The target was prophage protein DUF1660 from Leeuwenhoekiella aequorea.

Target sequence: MNATPSAMSFIKSLKCRVFGHKYQVSKSYKTEQQEYQCLHCQREFTTDDNGEIQPLTPKLKRINEVMEKFYIIKQERQAA

Starting minibinder sequence: SRKDLAIAIKELAKELKDIIEELEEEIAKAGDGDEDVKRTKKLIARLRKFYGELAKDLEELEEEN

In silico complex, binder last:
Amino acid sequence: MNATPSAMSFIKSLKCRVFGHKYQVSKSYKTEQQEYQCLHCQREFTTDDNGEIQPLTPKLKRINEVMEKFYIIKQERQAA
Amino acid sequence: SRKDLAIAIKELAKELKDIIEELEEEIAKAGDGDEDVKRTKKLIARLRKFYGELAKDLEELEEEN
């Protein structure tokens, strides 16, 4: 009934280490930056400047959002 | 509108400055040679460049007819 979330997360993390993560895009930005969620363990990821997958932290999420705001402002300036 | 765009630029520049300061504090505490630190330093340089571009955009908006 009350399965502990950390035990389930640990087991799913072990399966991902053996079989790899199965990424699904969870959010796309206008900068073409993307965020992903593993369908098995539910952990979130994003890409670095080299296009390599890395864990999505709150800091990286703030940066992805700020980068999109900057992109939108640049598009508004160029359209004028 | 130009007024709304200028307000948005000012707000974004403040948010960007706050993020840069937080990142600089974090890497000052971390050891050198870490791949995360190197990646973060490149990101800070990029964000500082964006910050400068926002300041220039604001200046141009205030000068346009």

Every structure and binding outcome here was predicted by computation, and none was measured in an experiment.

The first candidate made the change Arg46Lys in the binder's second helix, where the arginine formed a salt bridge with target Asp49. Against the starting design, the advantage in predicted binding went to the variant. Lysine kept both the charge and the bridge, so the contacts did not explain the gain. This design became the baseline, the one on which further changes were made.

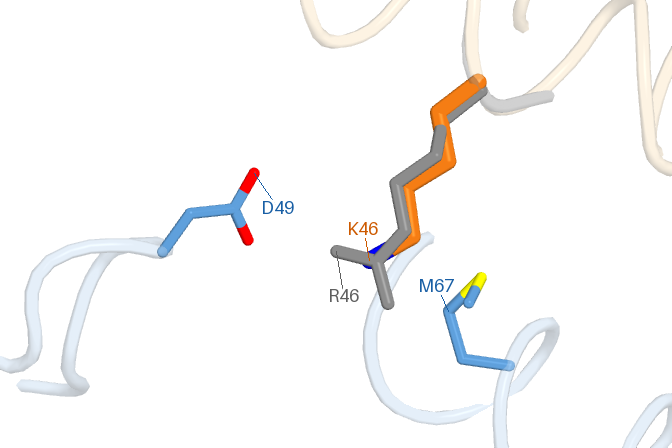
Arg46Lys beside target Asp49 and Met67, with the old side chain gray, the new one orange and target residues blue. Dashes in these pictures mark polar contacts in a single prediction; some don't hold up in repeat predictions, and the text doesn't count them.

Next came Glu15Asp+Leu47Met+Glu53Asp. In the first helix, Glu15 lay against target Val66 and paired with Lys69; in the second, Leu47 grazed target Met67, and Glu53 met target Phe70 and Lys74. When it came to this trio, predicted binding got worse. Met47 settled against Met67, but Asp15 lost its salt bridge, and Asp53 kept its bridge to Lys74 while leaving Phe70. The shorter acids may have lacked reach, though no change was isolated.

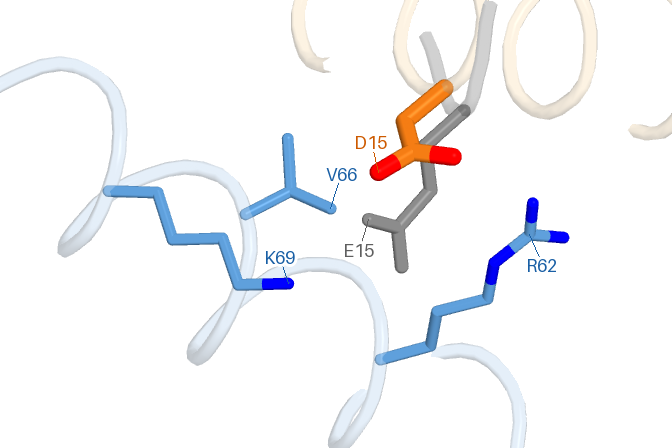
Glu15Asp with target Arg62, Val66 and Lys69.

Glu26Gln neutralized a first-helix acid that rested on target Lys59 and formed a salt bridge with it. Per the model, this probably did not alter affinity. Glutamine hydrogen-bonded to the same lysine, apparently an adequate substitute, and the baseline kept Glu26.

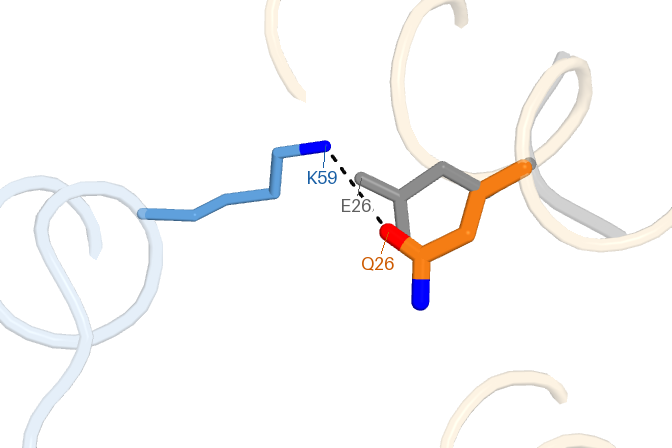
Glu26Gln beside target Lys59.

Arg39Phe replaced a second-helix arginine that paired with target Asp48 and hydrogen-bonded to Gln54. Under this change, predicted affinity moved sharply downward, and no reliable complex emerged. A phenyl ring can supply neither polar interaction, which likely explained the loss.

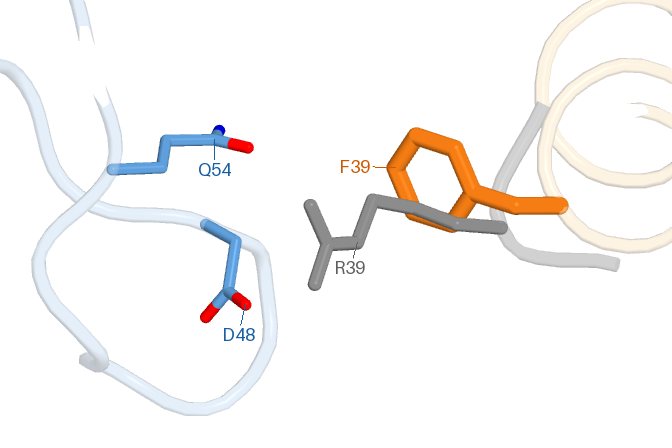
Arg39Phe with target Asp48 and Gln54.

Glu15Lys+Asp57Glu+Glu60Tyr altered three acids that formed salt bridges to the target: Glu15 with Lys69, Asp57 with Lys74 and Arg77, and Glu60 with Arg77. In computed binding, the baseline held a large advantage. The variant could not be placed with confidence. Lys15 may have repelled Lys69, but the other changes could have shared the blame.

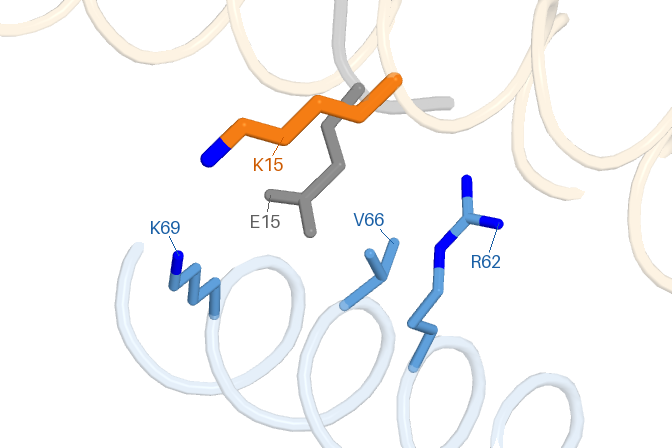
Glu15Lys near target Arg62, Val66 and Lys69.

Leu23Ile reshaped a first-helix side chain that leaned on target Lys59. Here, modelled binding got worse. Isoleucine still touched Lys59, and binder Asp57 added packing against target Arg77, so the contacts offered no clear cause. Branching nearer the backbone may have suited the helix less well.

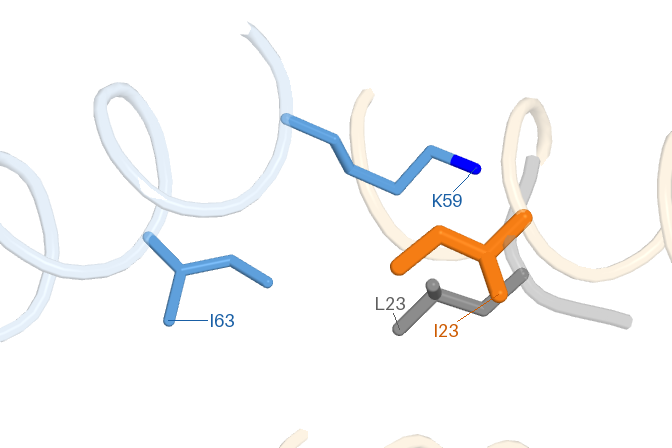
Leu23Ile with target Lys59 and Ile63.

Ile19Tyr put an aromatic ring where the first helix nestled against target Arg62, Ile63 and Val66. According to the model, it probably lowered affinity a great deal, leaving no trustworthy bound arrangement. Tyrosine perhaps could not reproduce isoleucine's fit on this largely nonpolar patch.

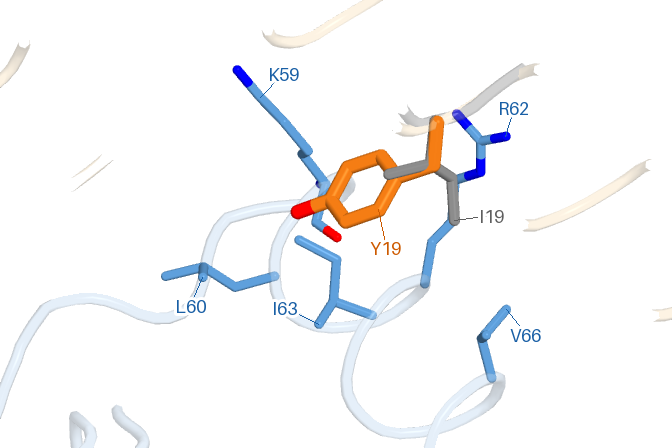
Ile19Tyr laid onto the earlier design's pose, with target Lys59, Leu60, Arg62, Ile63 and Val66.

Asp57Glu, now alone, lengthened the second-helix acid that bridged target Lys74 and Arg77. With it, expected affinity moved downward. Glu57 held only Arg77. Binder Leu47 gained contact with target Ile63, but binder Leu12 and Ile19 lost target Ile73 and Val66, respectively. Aspartate seemed to have the length needed to engage both charges without shifting the interface.

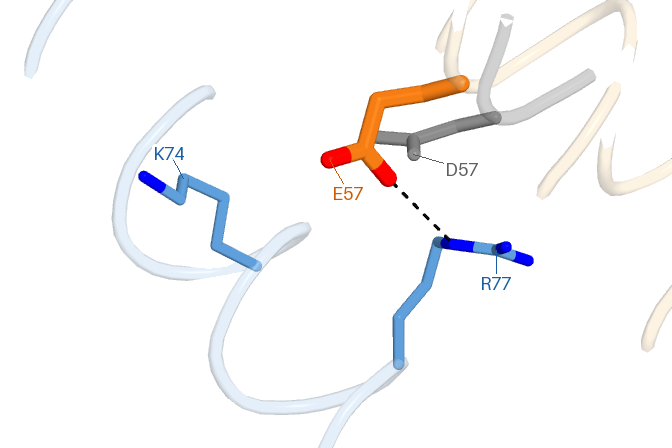
Asp57Glu with target Lys74 and Arg77.

Ile19Asn placed a small polar residue at the binder's contact with target Arg62, Ile63 and Val66. The predicted binding comparison went heavily to the baseline, and the variant's position on the target was uncertain. An amide probably made a poor replacement for hydrophobic packing.

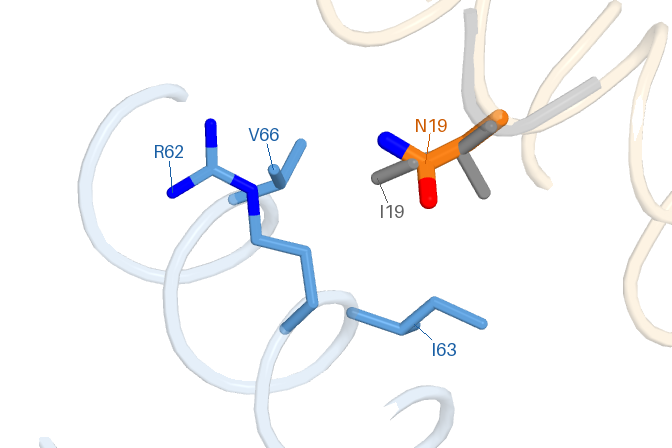
Ile19Asn facing target Arg62, Ile63 and Val66.

Glu60Tyr, also alone this time, replaced the acid that paired with target Arg77 late in the second helix. For this candidate, computed binding got worse. Tyrosine lay against Arg77 without a salt bridge, while binder Leu5 lost target Ile73 and binder Leu61 lost Arg77. Ring packing apparently did not make up for the charge pair.

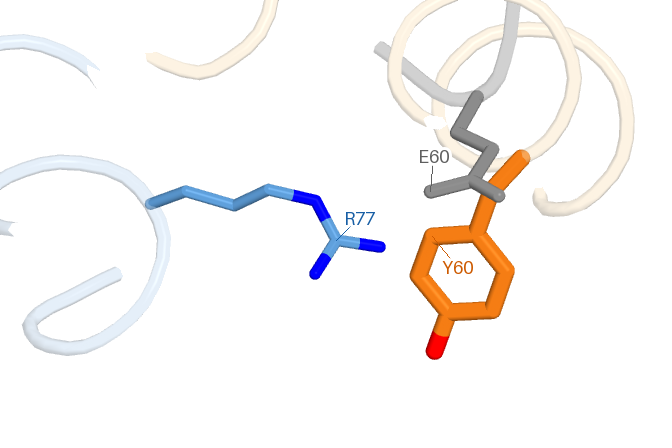
Glu60Tyr beside target Arg77.

Glu15Val removed the acid that touched target Val66 and bridged to Lys69. The model indicated that this probably lowered affinity. Valine only brushed target Arg62 and Val66, although binder Leu47 picked up target Ile63. The missing attraction to Lys69 was a plausible cause.

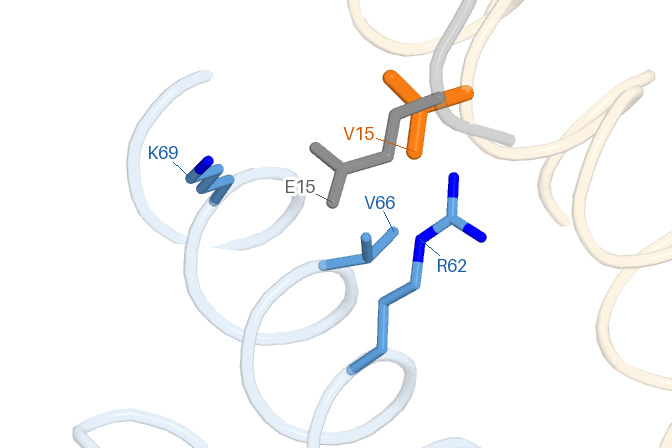
Glu15Val with target Arg62, Val66 and Lys69.

Leu5Pro+Leu12Phe+Glu60Leu followed. In the first helix, Leu5 covered target Ile73 and Arg77, and Leu12 sat among target Val66, Lys69, Phe70 and Ile73; binder Glu60 paired with Arg77. Under these changes, predicted affinity fell steeply, with no dependable complex to inspect. Helix disruption by proline, crowding by phenylalanine and the lost charge were all possible contributors.

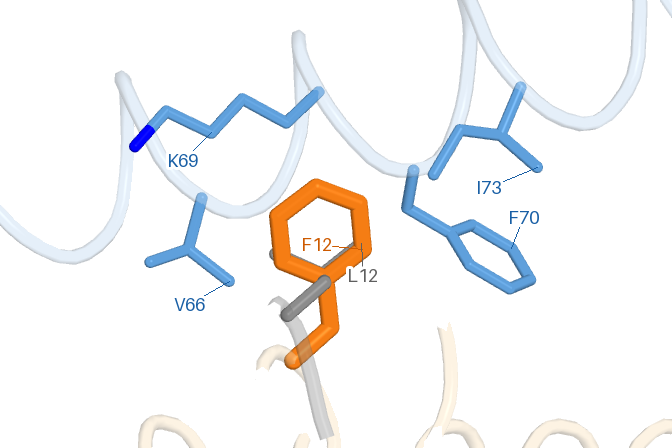
Leu12Phe among target Val66, Lys69, Phe70 and Ile73.

Leu5Met+Ile19Phe+Glu64Leu changed the leucine on target Ile73 and Arg77, the isoleucine on target Arg62, Ile63 and Val66, and a glutamate near the binder's end that skimmed Arg77. Modelled binding favored the baseline by a wide margin, and no convincing placement was found. Earlier results cast suspicion on position 19, without isolating it here.

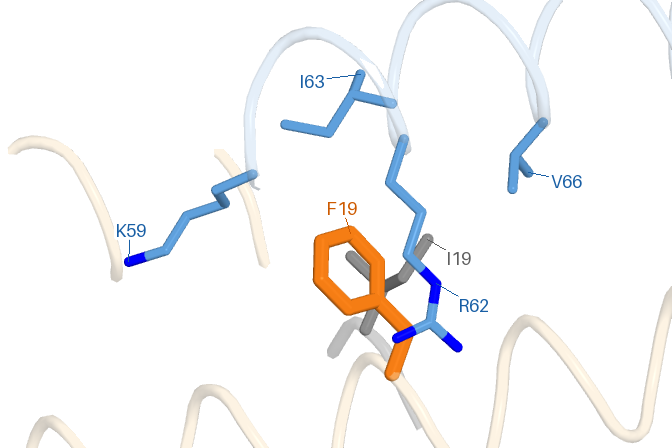
Ile19Phe with target Lys59, Arg62, Ile63 and Val66.

Phe50Met exchanged a second-helix ring lying on target Met67 and Phe70 for a flexible nonpolar chain. This time, predicted binding got better. Methionine kept both partners, and binder Glu53 added packing against target Lys74. A more pliable side chain may have let the helix seat more comfortably. Phe50Met joined Arg46Lys in the baseline.

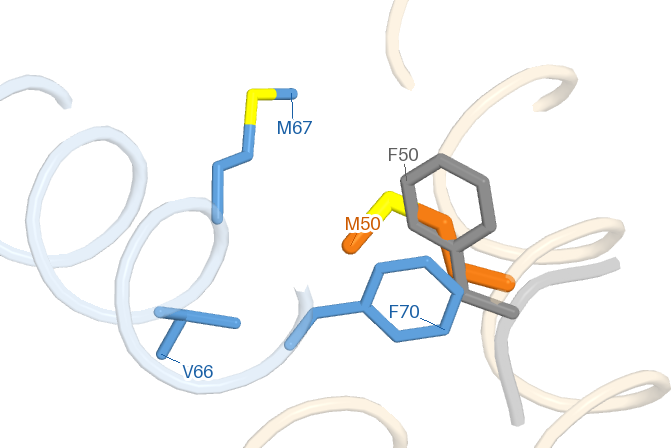
Phe50Met against target Val66, Met67 and Phe70.

Tyr51His altered the neighboring binder residue, which had no lasting contact with the target. Per the model, affinity probably stayed about the same. Histidine made no steady contact either, consistent with a position outside the interface, and it was not kept.

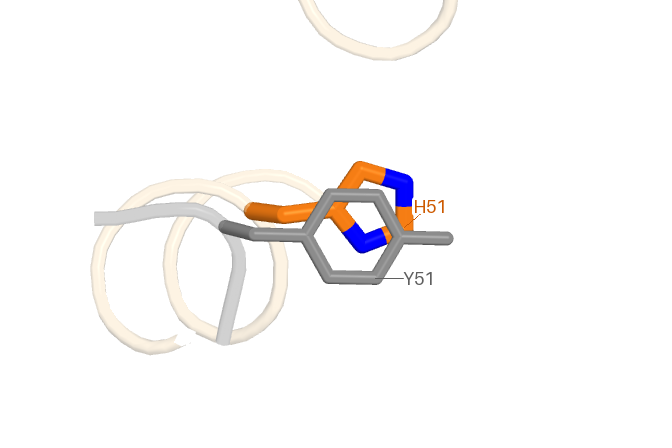
Tyr51His, with no target residue close enough to be drawn.

Leu5Met+Leu12Thr+Lys42Arg revisited the leucine on target Ile73 and Arg77 and the one among target Val66, Lys69, Phe70 and Ile73, along with a second-helix lysine that had no steady target partner. Under this combination, computed affinity moved upward. Met5 extended its contacts to target Glu76, and Arg42 formed a salt bridge with target Asp49. Thr12 touched only Ile73, but binder Ala8 and Leu54 now reached that residue too. Binder Glu22 gained target Lys59, while binder Leu61 lost Arg77. The new bridge and the repacking around Ile73 may both have helped; no single change could be credited, and all three entered the baseline.

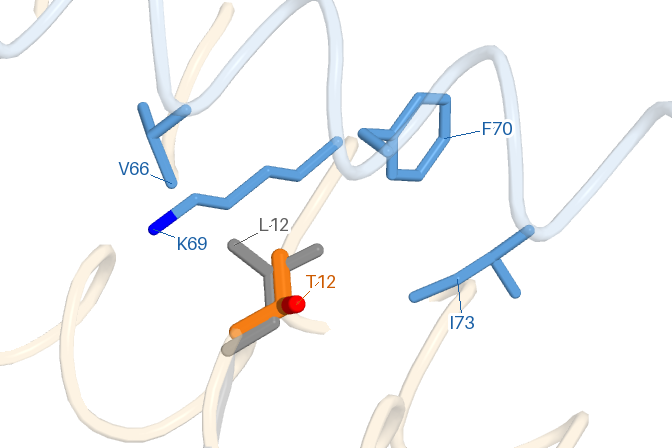
Leu12Thr with target Val66, Lys69, Phe70 and Ile73.

Leu43Ile modified a second-helix contact with target Ile63. Against the baseline, predicted binding was a tie. Isoleucine scarcely reached Ile63, and binder Arg39 lost its hydrogen bond to target Gln54, but binder Glu64 gained a bridge to target Arg77. These shifts may have cancelled out, and Leu43 stayed.

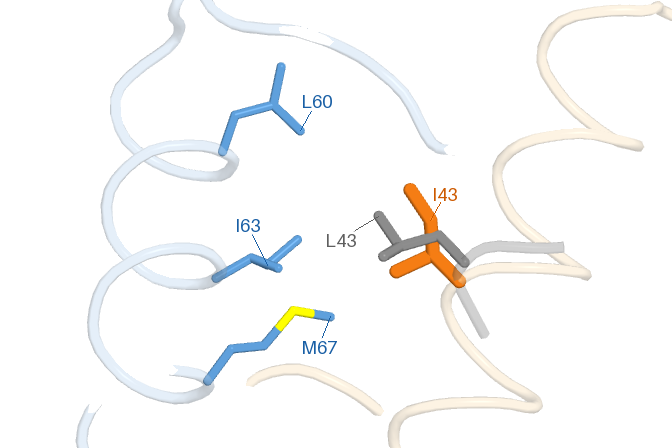
Leu43Ile near target Leu60, Ile63 and Met67.

Glu53Val replaced an acid that lay against target Phe70 and Lys74 and paired with the lysine's charge. As for modelled binding, it stayed about where it was. Valine preserved both packing contacts without the salt bridge, suggesting that this bridge was dispensable. The baseline was unchanged.

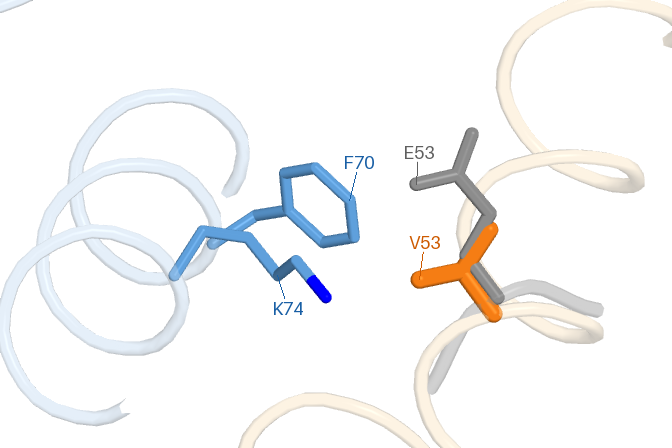
Glu53Val with target Phe70 and Lys74.

Glu15Asp+Ile19Trp+Glu53Arg changed the binder's contacts with three target patches: Val66 and Lys69; Arg62, Ile63 and Val66; and Phe70 and Lys74. By the model's estimate, the set probably did not alter affinity, and it was not adopted. Asp15 kept both partners this time, Trp19 lay on target Lys59, Arg62 and Ile63, and Arg53 retained only Phe70. Binder Glu22 and Leu23 stopped packing against Lys59, while binder Thr12, Leu23 and Arg42 gained target Phe70, Ile63 and Asp48, respectively. Bulk alone therefore seemed not to explain the earlier losses at position 19. Tryptophan's different footprint, its companion changes or the newer baseline may have made it tolerable.

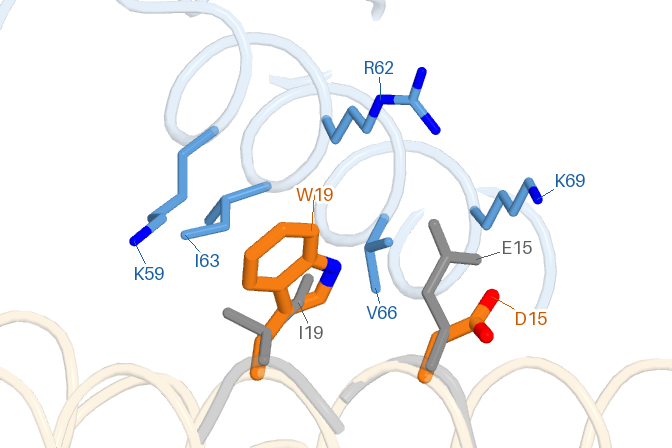
Ile19Trp and Glu15Asp with target Lys59, Arg62, Ile63, Val66 and Lys69.

The best design overall carried Leu5Met+Leu12Thr+Lys42Arg+Arg46Lys+Phe50Met. Its predicted binding was far better than that of the start, and its interface was modelled with confidence.

Final sequence: SRKDMAIAIKETAKELKDIIEELEEEIAKAGDGDEDVKRTKRLIAKLRKMYGELAKDLEELEEEN

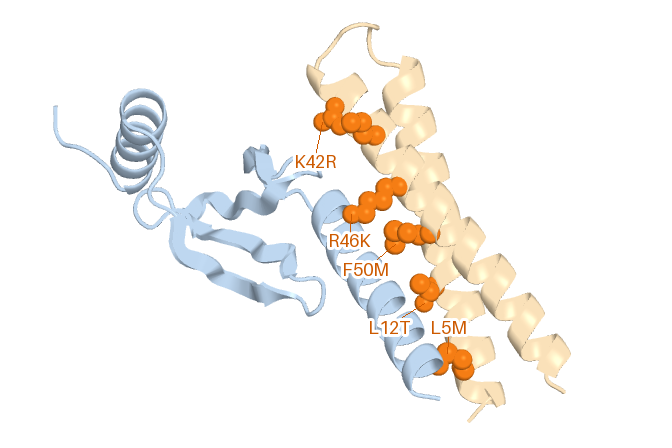
The whole final complex, with the target pale blue, the binder pale orange and side chains that differ from the start as orange spheres.

The predictions favored a binder that covered the nonpolar stripe of the target's helix. Binder Ile19 lay on Ile63 and Val66, flexible Met50 on Met67 and Phe70, and Met5, Ala8, Ile9, Thr12 and Leu54 around Ile73. Binder acids met the flanking positive charges: Glu22 and Glu26 at Lys59, Glu22 at Arg62, Glu15 at Lys69, short Asp57 at Lys74 and Arg77, and Glu60 at Arg77. The charges at binder positions 26 and 53 appeared optional. The target's acidic loop, Asp48 and Asp49, was matched by binder Arg39 and Arg42, while lysine was preferred at position 46, where it ended up against target Met67.

The predictions disfavored removing the charge at binder positions 15, 39 or 60, lengthening Asp57, and putting isoleucine at 23 or tyrosine or asparagine at 19. Proline at 5 and phenylalanine at 12 or 19 also warranted caution, although they were tried only alongside other changes.